Biochemist: The target is a DUF4287 domain-containing protein from Micrococcales.

Target sequence: MTDWVAQPGHDDDLVRSNTGHGWDEWVRLLDAGPGRAAGHTEQARWVREEHGVDGWWAQSVVVGYERIVGIRLPGQMPDGTFTVSRSRILDMDADTWRARLLDDATRAALFEPLGTTLRSKPEARSLRFDLADGDTSLGVVAVALDPLAERVRLTITHEKLADPGAAERWKDHWSAWIGGLGTEQSS

Starting minibinder: MLSRKELKKIIKKLMHLPIDPGIYEVLEYLMDSDLSDEEMEEYVRYNIEKVNEFLGDDYSMDEFIDD

A model of the two together, with the target as the first chain:
Amino acid sequence: MTDWVAQPGHDDDLVRSNTGHGWDEWVRLLDAGPGRAAGHTEQARWVREEHGVDGWWAQSVVVGYERIVGIRLPGQMPDGTFTVSRSRILDMDADTWRARLLDDATRAALFEPLGTTLRSKPEARSLRFDLADGDTSLGVVAVALDPLAERVRLTITHEKLADPGAAERWKDHWSAWIGGLGTEQSS
Amino acid sequence: MLSRKELKKIIKKLMHLPIDPGIYEVLEYLMDSDLSDEEMEEYVRYNIEKVNEFLGDDYSMDEFIDD
């Protein structure tokens, strides 16, 4: 088994049954064919045209290949930085949550001990905040609120993380944070 | 069984979520694909699973089907 930088996203049996090759075979074929520097579009074309793979699976093979060889990891953006997102349905409506996020004291309590400063307009669809630990800037988080009648789906996104280790640590942080929001249980 | 029009609506909504670039690219491919309606529905289900893994959430196809 080749050492994989990240998991490809589909089980080996599934990719084999739908494409004719498992992941280690696809890595060898793509390395020997178009090569790692060919780019996503050419690699997907090659998988589709030279191996007769259906177009959706060809895209999925190339995404998995990129993860296995480390060209592009989960959450990695085109500029090389990482983004993490967490989403959850909460029991209060969107207007209530929006008011809480716009109120400085309420927001401070929600994010403590981290500091936040609103950077978007208050009426923006996504509220964007500079995040800080004391004097240390931690980048920007964006909070989106999608109404679901008397409830809301809250999504928090932390962008421009420097490396996969930072992405994993902040994913854990926001998982715990979002899990602690509005967790009232009904009888 | 969902129609192709309904499936494309779902794909568009998923593409507007803050998701992994790889998931986005696979969804983008589906929008213009010549797959059968059955294949497209199957692949949309796979992509919803990947979206949920990335966001830590539990979206379902029913949530995207409006009026």

Structural biologist: The structures and binding outcomes here are all predictions, with no experimental measurements behind them.

Biochemist: The first design is V26L+Y43K+Y46I+D58G. Binder V26, Y43 and Y46 surround target W56, Y43 hydrogen-bonds to target D54, and binder D58 grazes target R153. Would one anticipate lower predicted affinity than at the start?

Structural biologist: No, it is predicted to bind better, and this becomes the incumbent, the design to build on. Binder L26 adds contact with target S60 and a backbone hydrogen bond to W56, while K43 and I46 stay against that tryptophan. Leucine may fill the space better, but no replacement can be credited alone.

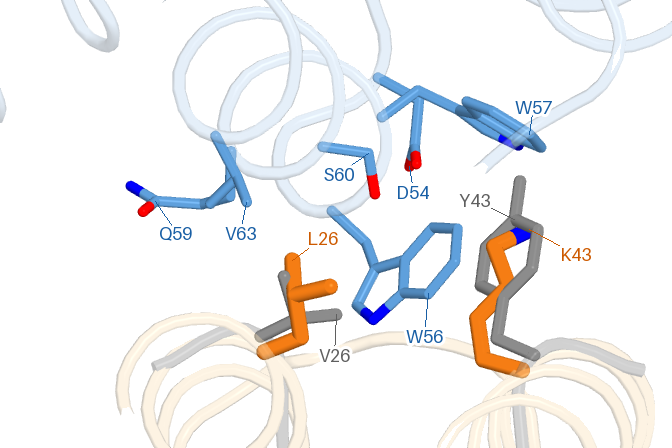
V26L and Y43K near target D54, W56 and S60, with old side chains gray, new ones orange and target residues blue. In every panel, a dashed line is a polar contact in that particular model; some don't hold up in repeat predictions, and the text doesn't count them.

Biochemist: Binder D20 forms a salt bridge with target R67 and hydrogen-bonds to the G75 backbone. What happens to binding with D20L?

Structural biologist: It likely drops sharply. No reliable bound arrangement emerges, presumably because leucine's side chain can make neither polar interaction.

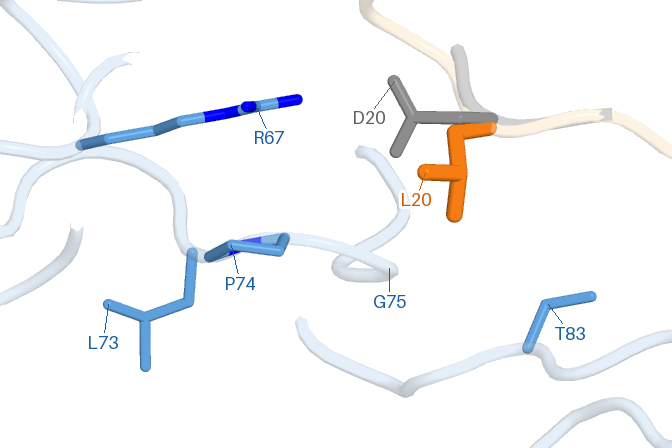
D20L near target R67 and G75.

Biochemist: Comment on D20L+L26A+L30F+L55I. Binder D20 pairs with target R67, L26 and L30 touch target W56, and L55 lies along target S85 to S87.

Structural biologist: It is predicted to disfavour binding strongly, leaving the binder's placement uncertain. D20L could account for that alone, so the others cannot be judged.

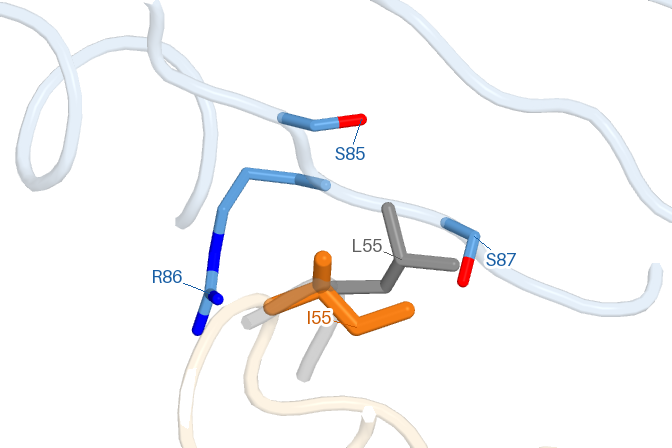
L55I beside target S85, R86 and S87.

Biochemist: Binder L30 rests on target W56. Would L30I be expected to bind less well than the incumbent?

Structural biologist: No, comparable binding is expected, and the incumbent stays. Isoleucine touches the same ring, so either hydrophobic shape seems adequate.

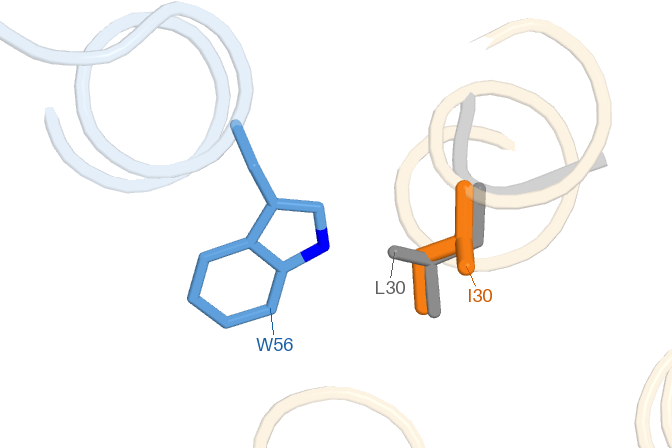
L30I beside target W56.

Biochemist: What happens with D20L+L26F+L30F+E63D? The binder's two acids pair with target R67 and R153, and its two leucines contact target W56.

Structural biologist: Binding likely falls steeply, with no dependable model of the complex. D20L is again present, so this says little about the phenylalanines or the shorter acid.

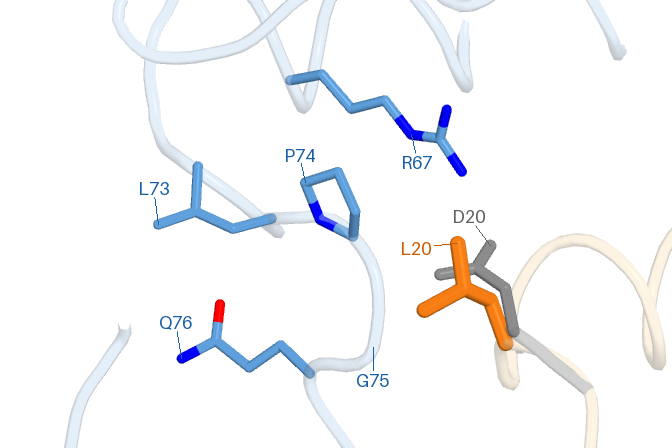
D20L, laid onto the earlier design's pose, near target R67 and G75.

Biochemist: Binder L55 touches target S85 and S87, and its backbone hydrogen-bonds to R86 and S87. Does L55M favour or disfavour binding?

Structural biologist: Neither, by prediction, so leucine stays. Methionine keeps the target S85 contact and the backbone pairing with S87, which may matter more than the exact side chain.

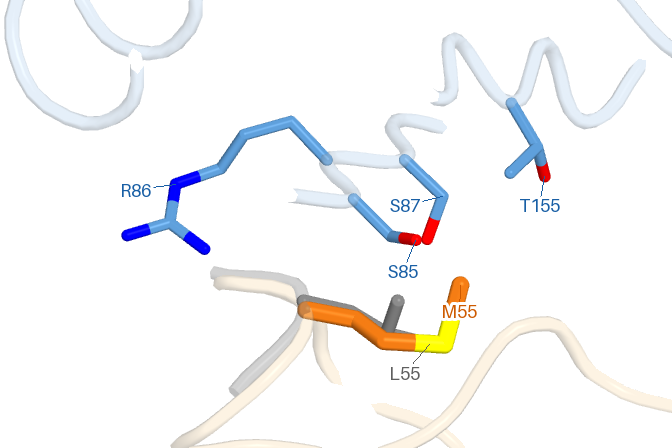
L55M near target S85 and S87.

Biochemist: Binder P18 sits against target S85, T155 and T157, L30 meets target W56, and G56 and G58 only brush the target. Would one anticipate a drop in predicted binding from P18N+L30K+G56N+G58E?

Structural biologist: Yes, a large drop is predicted, and no convincing complex is modelled. Replacing proline and glycines may reshape the binder's loops, and lysine may suit the tryptophan poorly there, but these effects cannot be separated.

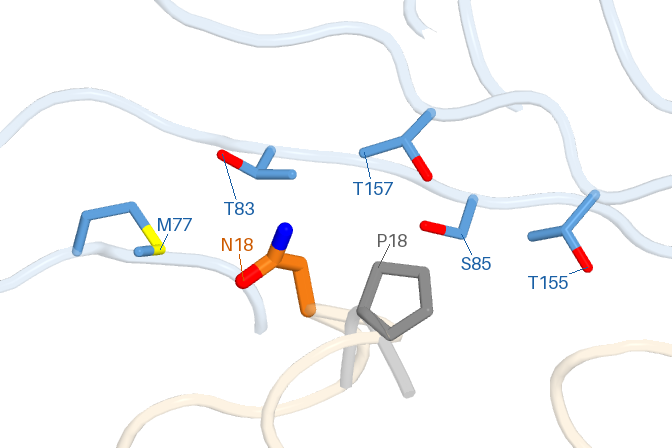
P18N near target S85, T155 and T157.

Biochemist: What happens with Y29H+N47D+L55F+Y59N? Binder Y29 covers target G55, W56 and Q59, N47 grazes target W56, L55 adjoins target S85 to S87, and Y59 leans on target R153.

Structural biologist: Binding likely goes down. Binder H29 and D47 gain hydrogen bonds to target W56, and F55 reaches target T155. However, binder N59 loses the arginine, and P21 and F54 leave target G75. Those losses may outweigh the gains.

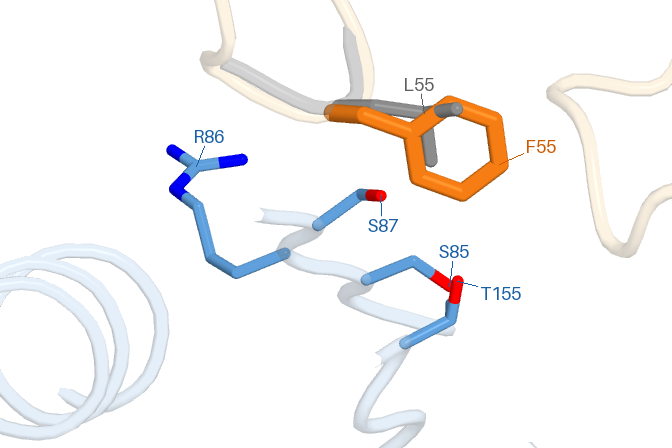
L55F near target S85, S87 and T155.

Biochemist: Binder D57 hydrogen-bonds to target S87 and forms a salt bridge with R153. Comment on D57Q.

Structural biologist: It is expected to disfavour binding heavily. Glutamine still hydrogen-bonds to target S87, at its backbone, but the salt bridge disappears, suggesting that the negative charge is what counts.

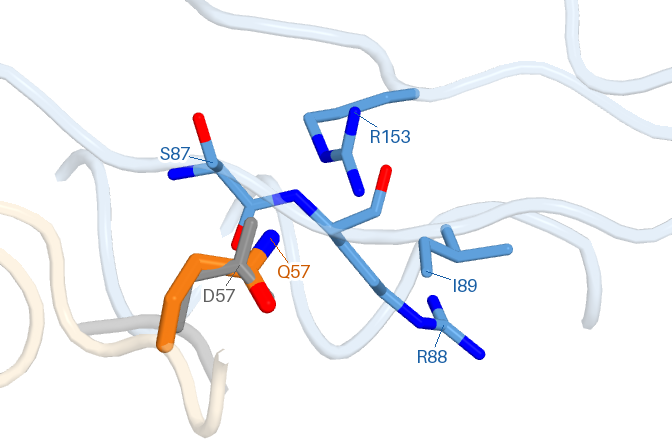
D57Q near target S87 and R153.

Biochemist: Binder E25 pairs with target R72, F54 touches target G75, and D57 and Y59 engage target R153. Would E25K+F54I+D57F+Y59Q be expected to bind less well?

Structural biologist: Yes, it is expected to bind far less well, without a trustworthy pose. Removing two acids that face arginines, and making one position positive, is a plausible cause.

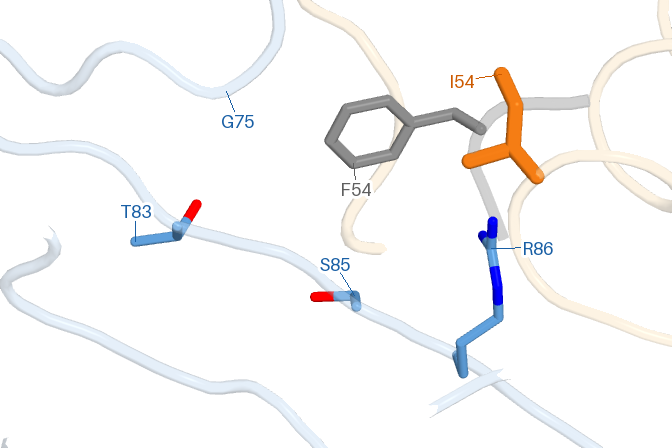
F54I near target G75 and R86.

Biochemist: What happens with P21S+E25N+Y29S+L55A? Binder P21 touches target G75 and M77, E25 pairs with target R72, Y29 covers target W56, and L55 contacts target S85 and S87.

Structural biologist: Binding likely declines greatly. Binder S21 and N25 both hydrogen-bond to target R72, but the salt bridge is gone. Binder S29 and L26 lose target W56, and A55 keeps only its backbone pairing. The smaller side chains probably bury too little surface.

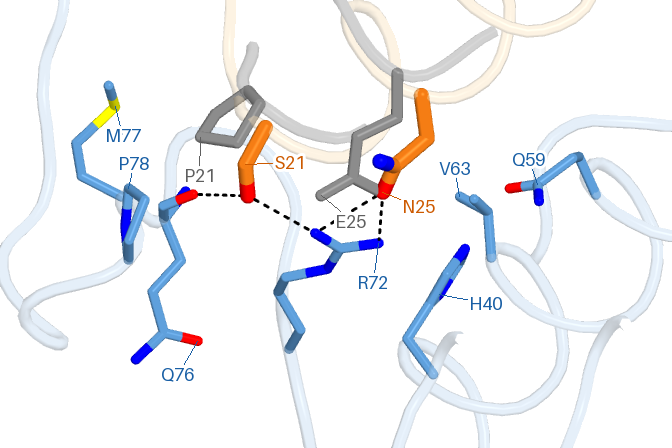
P21S and E25N near target H40, R72 and Q76.

Biochemist: Comment on P21M, replacing the binder proline that rests against target G75 and M77.

Structural biologist: It disfavours predicted binding. Methionine touches target M77 and P78 but loses G75. The compact proline may fit this target loop better while steadying the start of its own helix.

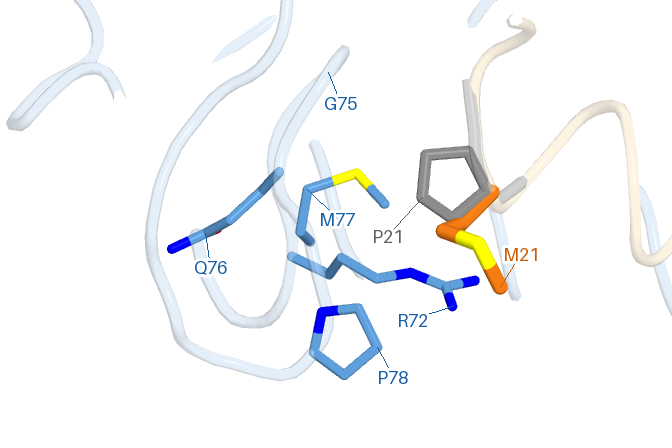
P21M near target G75, M77 and P78.

Biochemist: Binder I46 lies against target W56. Would one anticipate lower predicted affinity from I46G?

Structural biologist: Yes, the predicted affinity is lower. Glycine makes no lasting contact, and binder L26 loses its hydrogen bond to target W56. Lost hydrophobic cover and a more flexible helix could both contribute.

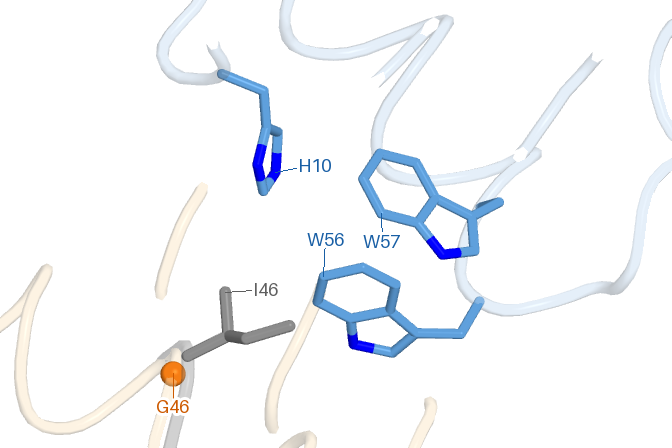
I46G near target H10, W56 and W57.

Biochemist: Binder L35, in a loop, scarcely reaches target D54. What happens with L35Y?

Structural biologist: Binding likely goes up, making this the incumbent. Tyrosine lies against target D54 and W56, hydrogen-bonding to the former and to the latter's backbone. Its ring and hydroxyl seem well matched to an acid beside an aromatic residue.

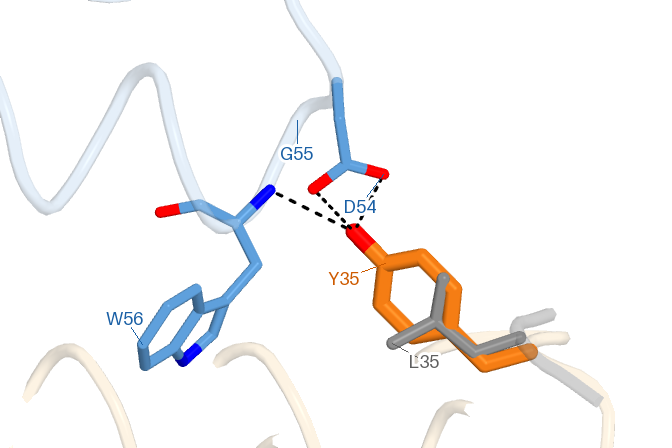
L35Y near target D54, G55 and W56.

Biochemist: Comment on D67N at the binder's C-terminus, where the aspartate has no persistent target contact.

Structural biologist: It is predicted neither to favour nor to disfavour binding, and is not kept. Asparagine also stays clear of the target, which probably explains this.

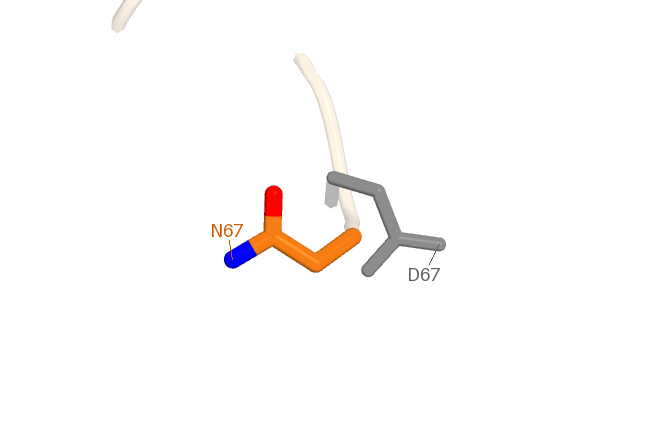
D67N, with no target residue close enough to draw.

Biochemist: Binder K43 rests on target W56. Would K43A be expected to bind less well than the incumbent?

Structural biologist: Yes, it is predicted to bind much less well, and the binder cannot be placed reliably. Lysine's long chain, like the original tyrosine, can cover the tryptophan, whereas alanine is probably too short.

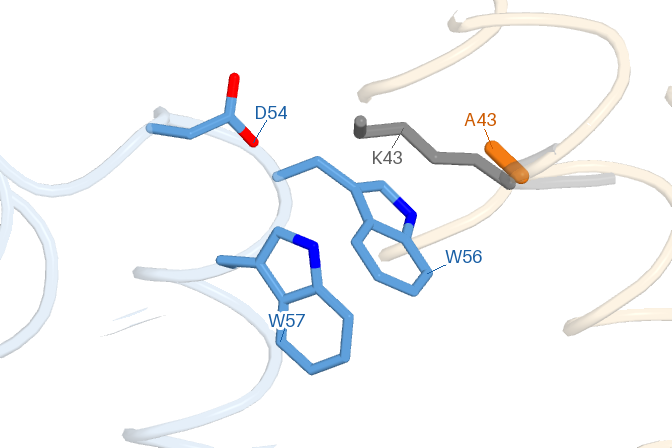
K43A, laid onto the earlier design's pose, near target D54, W56 and W57.

Biochemist: Binder I65 makes no sustained contact with the target. What happens with I65M?

Structural biologist: Binding likely stays put, so the incumbent stands. Methionine finds no partner either, and binder P18 loses contact with target T157 at little apparent cost.

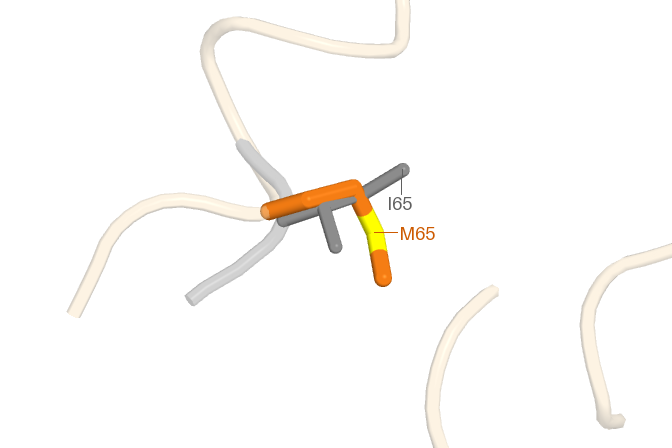
I65M, with no target residue near enough to show.

Biochemist: Comment on D20E+Y29F+Y35K+K50E. Binder D20 pairs with target R67, both tyrosines touch target W56, Y35 also bonds to target D54, and K50 meets target G9 and H10.

Structural biologist: It is predicted to disfavour binding. Binder E20 keeps the salt bridge and F29 the packing. Binder K35 pairs with target D54 but abandons W56, while E50 hydrogen-bonds to target H10 instead of G9. Losing the Y35 ring may contribute, though no replacement is isolated here.

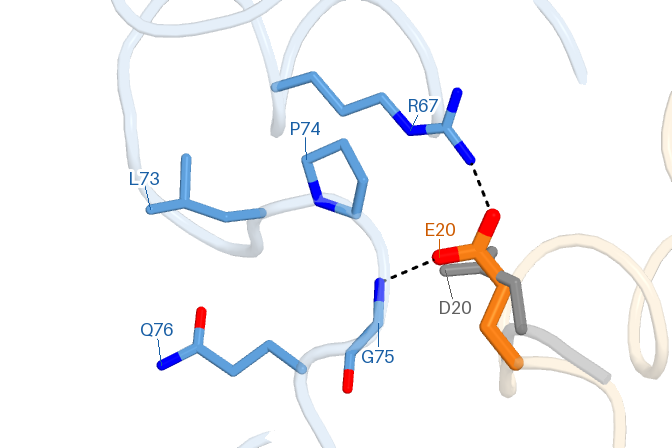
D20E near target R67, P74 and G75.

Biochemist: Which design is best overall?

Structural biologist: The one carrying V26L+L35Y+Y43K+Y46I+D58G, predicted to bind far better than the start.

Final sequence: MLSRKELKKIIKKLMHLPIDPGIYELLEYLMDSDYSDEEMEEKVRINIEKVNEFLGDGYSMDEFIDD

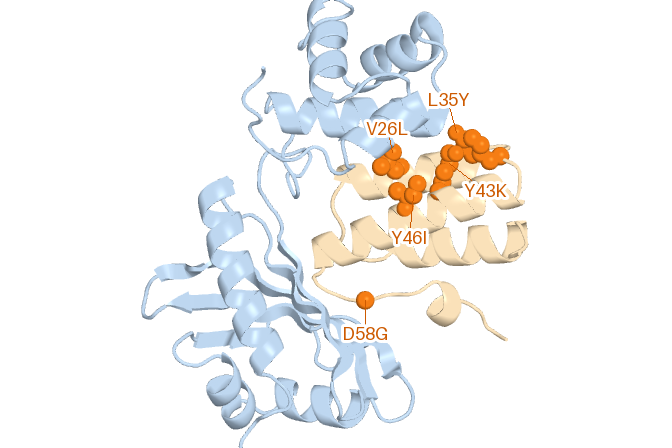
The final complex, with the target pale blue, the binder pale orange and side chains that differ from the start as orange spheres.

Biochemist: What does this target want from a binder?

Structural biologist: The predictions favour enclosing target W56. On the binder, that means aliphatic side chains at 26, 30 and 46, a ring at 29, a long side chain at 43, and tyrosine at 35, which also bonds to target D54.

They also favour binder acids at 20 and 57, facing target R67 and R153. Binder E25 and E63 form further salt bridges, though neither is changed alone. Proline suits binder position 21, and leucine or methionine suits 55, whose backbone pairs with target S87.

They argue against neutralising binder D20 or D57, stripping away the side chains at 43 or 46, or giving up packing and salt bridges for extra hydrogen bonds.